The starting design is a 124-residue nanobody (VHH), modeled with its CDR2 and CDR3 loops against an AAA+ ATPase domain-containing protein from Candidatus Verstraetearchaeota. All structures and effects described here come from comparing computed predictions, and none is measured.

Target sequence: MKMPIDCIKNFIGKKVLIKGEVKSGKTKLCEEILNEMIKYFPPSKITVIDLAPSKKYFKDIILGGTMSVPNGVIYLRPSIVYAPRLEGKNKEEVLELARRNAMNIENIFKIYENNPSEILFINDITLYFHAGSFERIIELIKYPKTLICNAYEGEKLHDDKESGITIREREMLKKFEEYMDIIIKL

Starting nanobody: QVQLVESGGGLVQAGDSLTLSCAASGRTSSIKAMGWFRQHPGKEREFVASILLSDGSTYYADSVKGRFTISRDDVKNMVYLQMNSLKPEDTAVYYCAATRKRILSKVGDEYDYWGQGTQVTVSS

The two are predicted to dock like this:
Amino acid sequence: MKMPIDCIKNFIGKKVLIKGEVKSGKTKLCEEILNEMIKYFPPSKITVIDLAPSKKYFKDIILGGTMSVPNGVIYLRPSIVYAPRLEGKNKEEVLELARRNAMNIENIFKIYENNPSEILFINDITLYFHAGSFERIIELIKYPKTLICNAYEGEKLHDDKESGITIREREMLKKFEEYMDIIIKL
Amino acid sequence: QVQLVESGGGLVQAGDSLTLSCAASGRTSSIKAMGWFRQHPGKEREFVASILLSDGSTYYADSVKGRFTISRDDVKNMVYLQMNSLKPEDTAVYYCAATRKRILSKVGDEYDYWGQGTQVTVSS
Repeated sequence: MKMPIDCIKNFIGKKVLIKGEVKSGKTKLCEEILNEMIKYFPPSKITVIDLAPSKKYFKDIILGGTMSVPNGVIYLRPSIVYAPRLEGKNKEEVLELARRNAMNIENIFKIYENNPSEILFINDITLYFHAGSFERIIELIKYPKTLICNAYEGEKLHDDKESGITIREREMLKKFEEYMDIIIKL
Repeated sequence: QVQLVESGGGLVQAGDSLTLSCAASGRTSSIKAMGWFRQHPGKEREFVASILLSDGSTYYADSVKGRFTISRDDVKNMVYLQMNSLKPEDTAVYYCAATRKRILSKVGDEYDYWGQGTQVTVSS
């Protein structure tokens, strides 16, 4: 997908959320937007926080991948990001993996906040919604002038071993949408 | 409660331009976004373009990007689709759609109101 310059202008100074199913193209669209922005902004003013699961495939489900970033863009990623619904064998393991994700991700948020950028991309914010703090993510997104983020919304990642993270994920996403200027559903 | 009426369809040759219009009437203040979809013979409706009425932000399908432009006239409650460099594969019934949600969506289920459609035929 190619983004004309007029589309990029509409995103500057805005908070943009891209949502949809696995393999709907959310990460690719973020990459396309990033590649267009580097034509007009120094890469050093752009940070990518990449929260895509470390495990890209699980059984018949292909999870979203990491973002490819141009040279000079600041790239932040936890050493591991679990896919709790898929990797947890039971309710307790799903919840523990979600909590570990939230803790690891909040360390990345602290690193960003120590040296924030004007433009922030967040790939797969959904992994934070499982056990993270709504107030914490709202605090984070006040730092950049421009936010481009993506999140899962769909049916294919449904079974959570009765942990409740699927419902929490959906509710957090709905609340998060209220703080977005532009919502794109793929 | 909201009625959408498309106009401007017709028969054109490949390479021509055509402008579609969509007039919205009724309780239009509730509409937050509008879009265009099209349906080729024997196929499902597919997304073409969408626009937010609040700030004019747009989103396009890959197949039309660079050739089609969606725009609005808030005073007249009109949305337009300017179609340039038309190809035979653009032949379809084009539908205007509107939603009460502030969203640019490729998914037809997100749209609350639909027009009856206007035929565009592009001959080679």

Numbering is sequential along each chain, without an antibody scheme. In CDR3, binder L104 and K106 pair backbone to backbone with target strand residues I183 and K185. Binder R102 hydrogen-bonds to the backbone of target M180 and D181, and binder E110 forms a salt bridge with target K185. In CDR2, binder Y59 rests on a hydrophobic patch of target L29, I184 and L186.

## Trial 1

Consider T99→S with E110→L, both in CDR3. Relative to the starting design, predicted affinity is lowered, and neither edit is kept. Binder position 99 makes no consistent contact in either form. Leucine at 110 cannot keep the salt bridge to target K185, and in an altered pose it lies against target C7, N10 and I182. Losing the charge pair is a plausible cause, though not an isolated one.

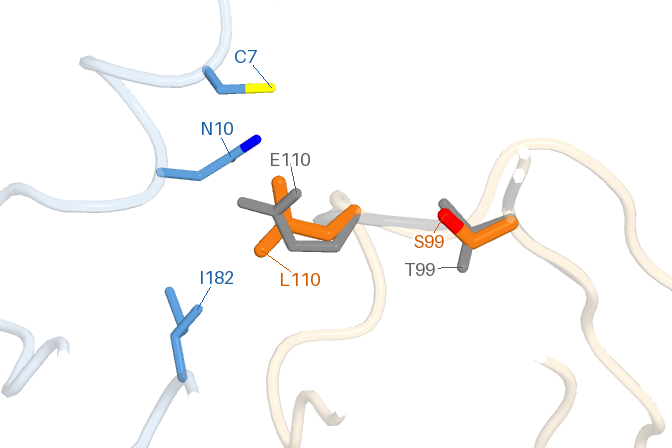
E110→L and T99→S with target C7, N10 and I182, the old binder overlaid on the new pose (old side chains gray, new orange, target blue). Here and below, any dashes link polar atoms that lie close in one sampled model; the description keeps to bonds found in a majority of the models.

## Trial 2

Due to I103→Q in CDR3, the modeled interaction is reinforced, and this variant becomes the best design so far. Isoleucine lies against target I183 and K185. Glutamine retains the I183 contact and adds a hydrogen bond to target K19, suggesting that a polar tip suits this lysine-flanked site. Binder R102 also gains a bond to the backbone of target E177, and binder S105 meets K185. Binder S57 shifts from target N10 to I182, while binder D55 loses its salt bridge to target K14.

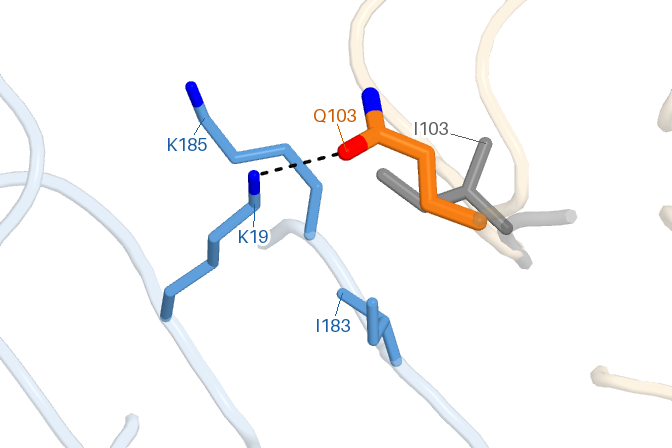
I103→Q with target K19, I183 and K185.

## Trial 3

The binder with S57→G, S105→T and E110→P is predicted to bind far less avidly than the best design so far, and is set aside. It has no reliable placement. The original serines touch target I182 and K185, and the glutamate pairs with K185. Proline removes that charge and constrains CDR3, while glycine may loosen CDR2, but the effects cannot be separated.

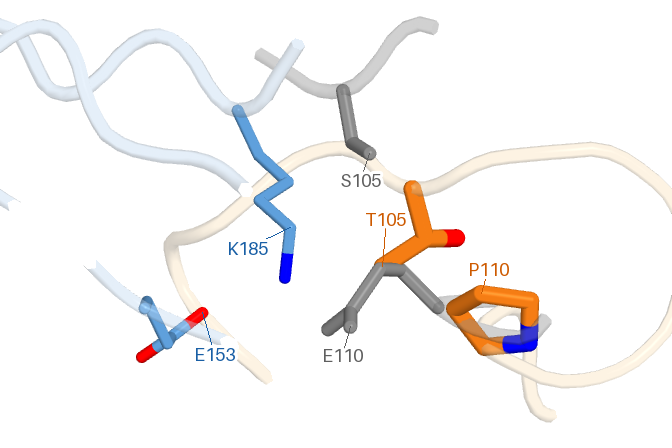
E110→P and S105→T overlaid on the earlier pose, with target E153 and K185.

## Trial 4

Modeled here are S57→H, R102→K and V107→L, which appear to impair binding and are dropped. Binder H57 still contacts target I182, and binder L107 reaches target L186 as well as K185. The evident loss is at binder position 102: arginine bonds to the backbone of target E177, M180 and D181, whereas lysine only grazes I183. Arginine's broad guanidinium group probably spans this helix end and loop better than a single amine.

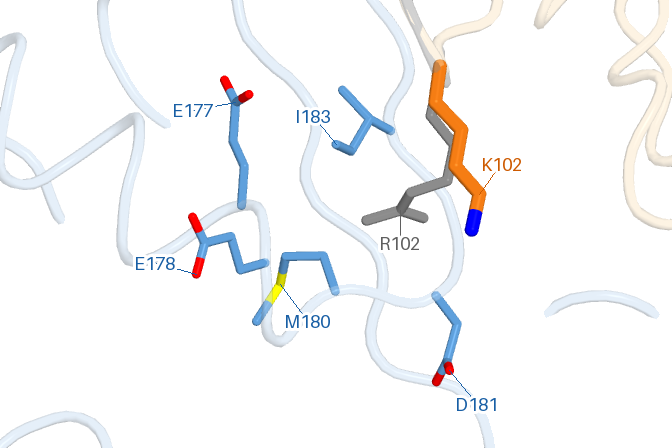
R102→K with target E177, M180, D181 and I183.

## Trial 5

Consider L104→A, S105→Y and E110→D, all in CDR3. Predicted affinity falls sharply below that of the best design so far, which stands. No dependable pose emerges. Alanine could still pair with the backbone of target I183 and K185, but offers less hydrophobic surface. Tyrosine adds bulk beside K185 and aspartate shortens the reach of the salt bridge, so any of the three may contribute.

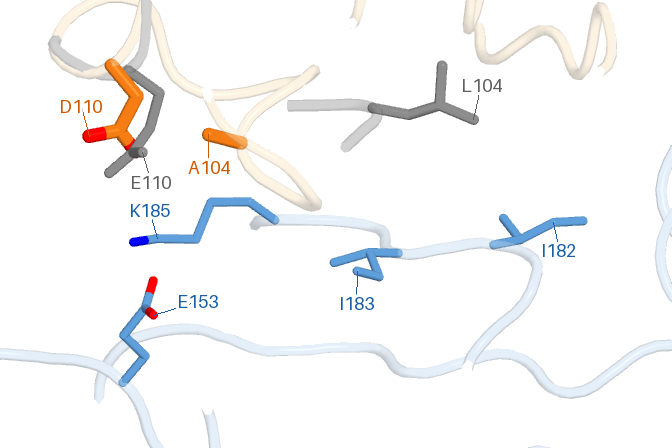
L104→A and E110→D overlaid on the earlier pose, with target E153, I183 and K185.

## Trial 6

Due to S57→A and Y59→N in CDR2, the computed interaction is severely undermined, and both edits are discarded. The variant's position on the target is uncertain. Beforehand, binder S57 touches target I182 and binder Y59 covers target I184 and L186. A small, polar asparagine is probably a poor substitute for a ring on these aliphatic side chains.

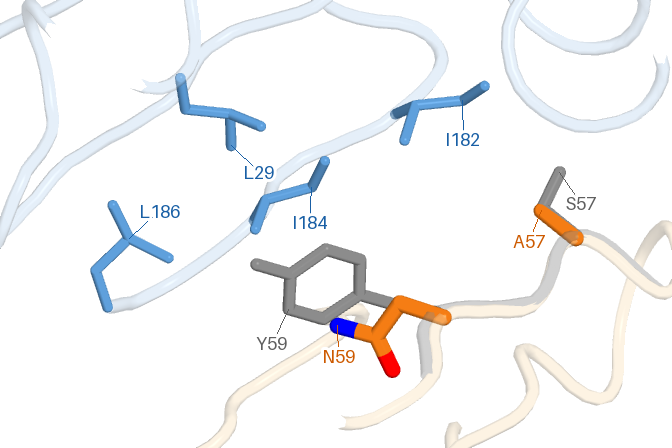
Y59→N and S57→A overlaid on the earlier pose, with target L29, I182, I184 and L186.

## Trial 7

The binder with L52→Y in CDR2 is expected to bind much less avidly than the best design so far, and is not retained. Leucine only brushes target D181, whereas tyrosine lies against target K185 in a different pose. The rearrangement suggests that the larger ring is not readily accommodated in this sequence background.

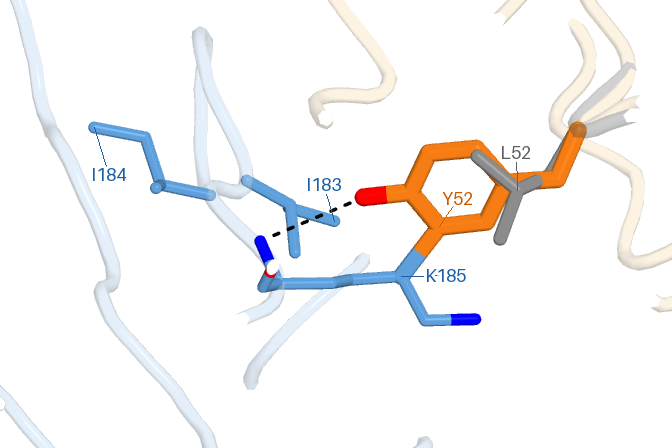
L52→Y with target I183, I184 and K185, the old binder overlaid on the new pose.

## Trial 8

The edit modeled here is Y59→G, which appears to impair binding greatly and is rejected. Glycine removes the ring that covers target I184 and L186, and the binder can no longer be placed with confidence. As a lone edit, it shows that this CDR2 position matters, probably through hydrophobic burial, although added flexibility may contribute.

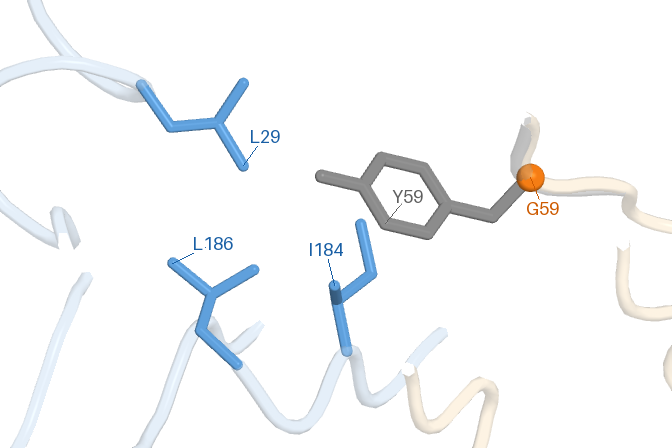
Y59→G overlaid on the earlier pose, with target L29, I184 and L186.

## Trial 9

Consider V107→Q with E110→Y in CDR3. Predicted affinity is greatly lowered, leaving the best design so far unchanged. Both original residues contact target K185, and the variant has no trustworthy pose. Tyrosine removes a possible repulsion from target E153 but also forfeits the salt bridge, while glutamine puts a polar group in place of a nonpolar contact.

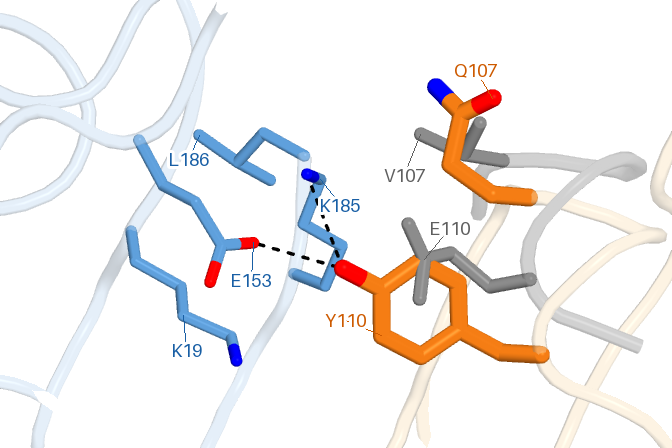
E110→Y and V107→Q with target K19, E153, K185 and L186.

## Trial 10

Due to L52→N, Y59→M and L104→V, the predicted interaction is strongly undermined, and the edits are abandoned. The pose changes. Binder M59 sits on target D181 and I183, away from the hydrophobic patch, and binder N52 skims target K185. Binder V104 keeps the backbone bond to I183 but loses the one to K185. Weaker strand pairing and the vacated patch may both matter.

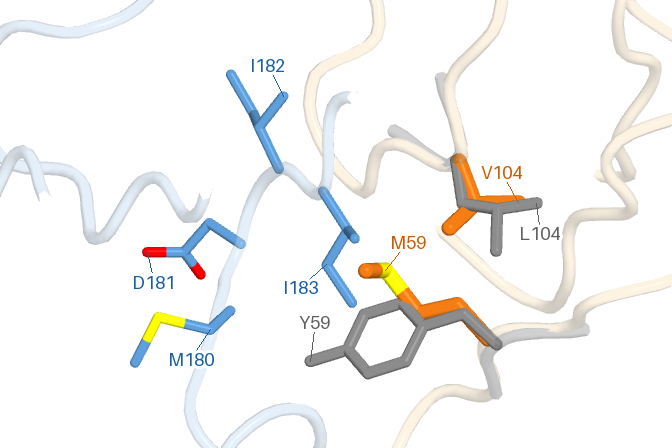
Y59→M and L104→V with target D181, I182 and I183, the old binder overlaid on the new pose.

## Trial 11

The binder with D55→Y, S57→N and L104→F is predicted to bind far less avidly than the best design so far, and is discarded. Beforehand, binder D55 hardly reaches target K14, binder S57 meets target I182, and binder L104 pairs with the target strand. All three replacements are larger, so crowding is possible, but no reliable pose is available to confirm it.

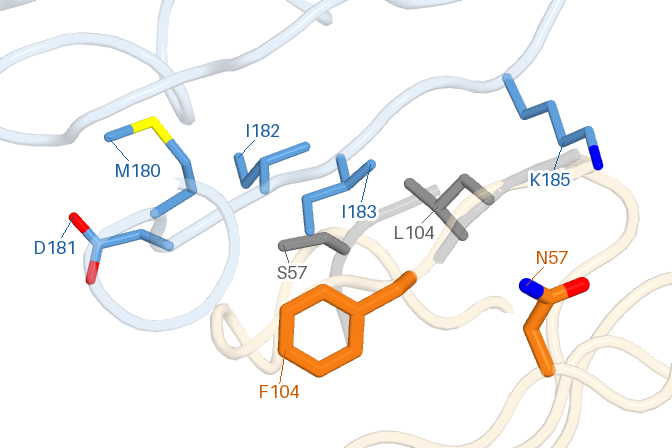
L104→F and S57→N with target I182, I183 and K185.

## Trial 12

Modeled together, S54→R, T58→F and K106→L appear to enhance binding, and all are carried forward. In CDR2, threonine only grazes target N10, whereas phenylalanine lies against helix residues C7 and N10 and makes a backbone hydrogen bond to N10. In CDR3, leucine preserves the backbone pairing with target K185 and rests against K185 and L186. Binder position 54 has no persistent contact either way. Added nonpolar packing plausibly outweighs the contacts that binder Y59 and S105 lose with target L186 and K185, respectively, but no single edit can be credited.

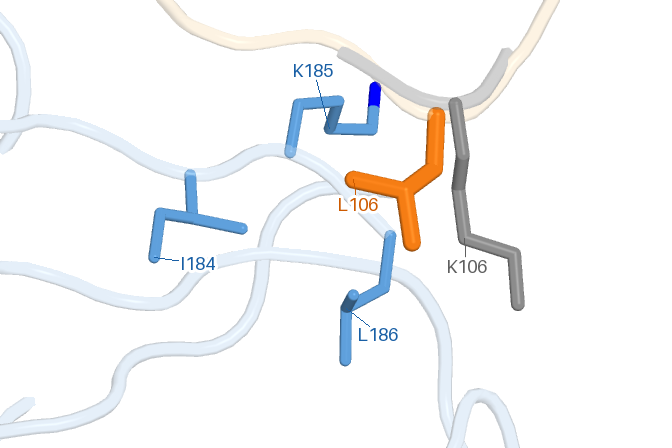
K106→L with target I184, K185 and L186.

## Trial 13

Consider F58→Y. Relative to the best design so far, predicted affinity is essentially unchanged, and phenylalanine stays. Tyrosine keeps the interactions with target N10, trades contact with target C7 for D6, and hydrogen-bonds to the D6 backbone. Either ring seems to suit this helix, with no net gain from the extra bond.

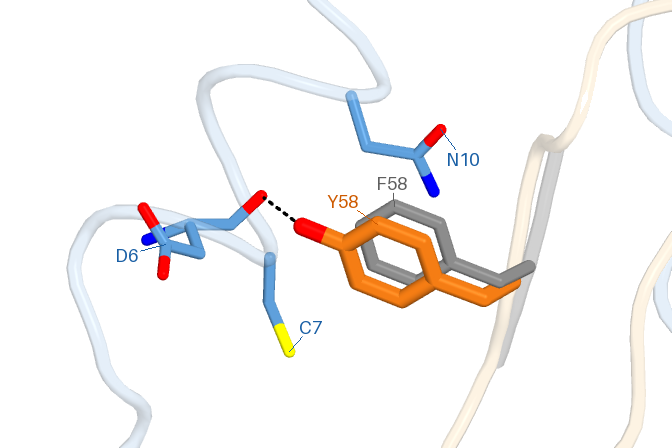
F58→Y with target D6, C7 and N10.

## Trial 14

Due to S29→F and L52→Y, the modeled interaction is reinforced, and both edits join the best design so far. Where leucine only brushes target D181, binder Y52 rests on target I182 and hydrogen-bonds to the I183 backbone. Binder S105 regains contact with target K185, while binder L104 loses contact with target I184. Position 29, in CDR1, has no stable contact before or after. Because L52→Y alone fares much worse in trial 7, its fit probably depends on binder F29, the trial 12 edits, or both.

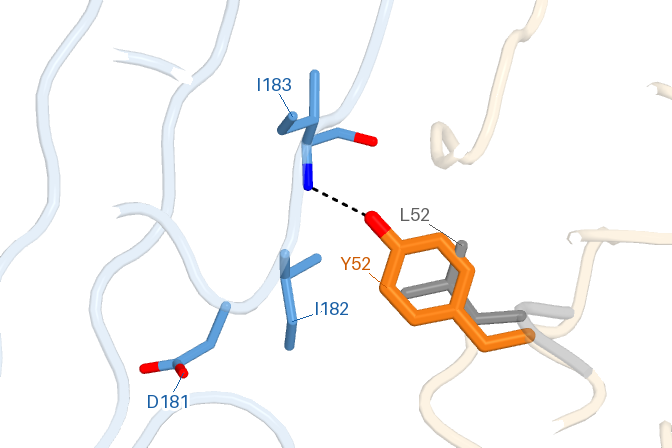
L52→Y with target D181, I182 and I183.

## Trial 15

The binder with S57→I and F58→L is expected to bind less avidly than the best design so far, and is not kept. Isoleucine contacts target I182 as serine does. Leucine, however, scarcely reaches target N10, losing the backbone bond and the contact with target C7. This suggests that the helix prefers an aromatic ring, although binder I57 may share responsibility.

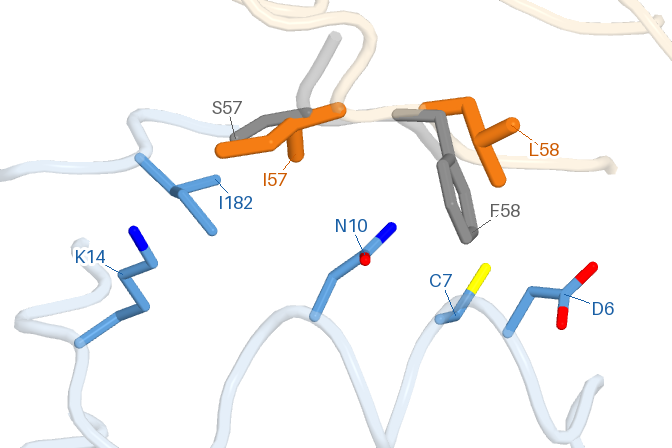
F58→L and S57→I with target C7, N10 and I182.

## Trial 16

Modeled in this case are Y59→L and L106→F, which appear to impair binding and are dropped. Binder L59 retains target I184 but exchanges L29 for M3. Binder F106 keeps its backbone pairing and spreads over target M3, I184 and L186. Binder D55 regains its salt bridge to target K14 and binder S105 bonds to the target K185 backbone, but binder F58 no longer rests on target N10. These mixed changes do not clearly explain the decline.

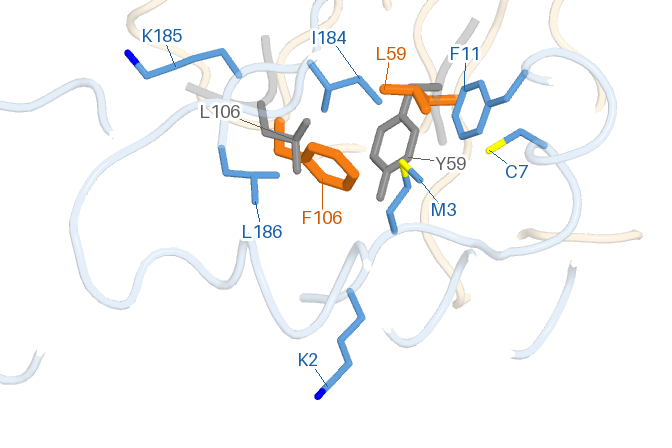
L106→F and Y59→L with target M3, I184, K185 and L186.

## Resulting design and target preferences

The overall best design, from trial 14, carries S29→F, L52→Y, S54→R, T58→F, I103→Q and K106→L. It is predicted to bind far better than the starting design, with a confidently modeled interface.

Final nanobody: QVQLVESGGGLVQAGDSLTLSCAASGRTFSIKAMGWFRQHPGKEREFVASIYLRDGSFYYADSVKGRFTISRDDVKNMVYLQMNSLKPEDTAVYYCAATRKRQLSLVGDEYDYWGQGTQVTVSS

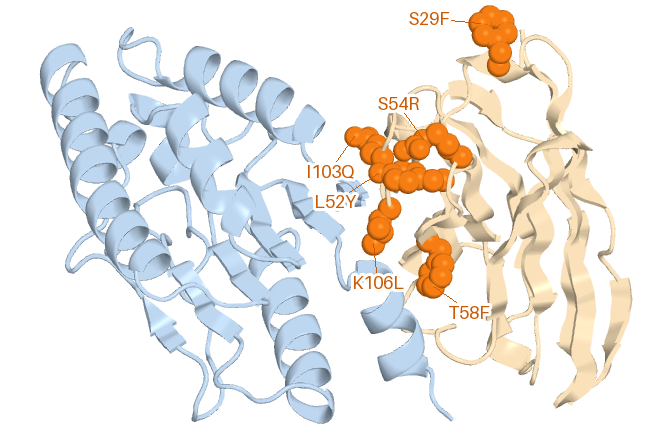
The final complex, with the target pale blue, the binder pale orange and side chains that differ from the start as orange spheres.

The predictions favor a CDR3 that pairs with target I183 and K185 through the backbone of binder positions 104 and 106, both leucine in the best design. Polar binder residues flank this pairing: R102 for the target backbone at E177, M180 and D181, Q103 for target K19, and E110 for target K185, despite the nearby target E153.

In CDR2, they favor aromatic rings: Y59 on target L29 and I184, phenylalanine or tyrosine at 58 beside target N10, and, in a compatible background, Y52 on target I182. They argue against shrinking binder Y59 or F58 and against lysine at 102. Every variant replacing binder S57, L104 or E110 also fares worse, though always alongside other edits, so retaining these is a precaution rather than a demonstrated requirement.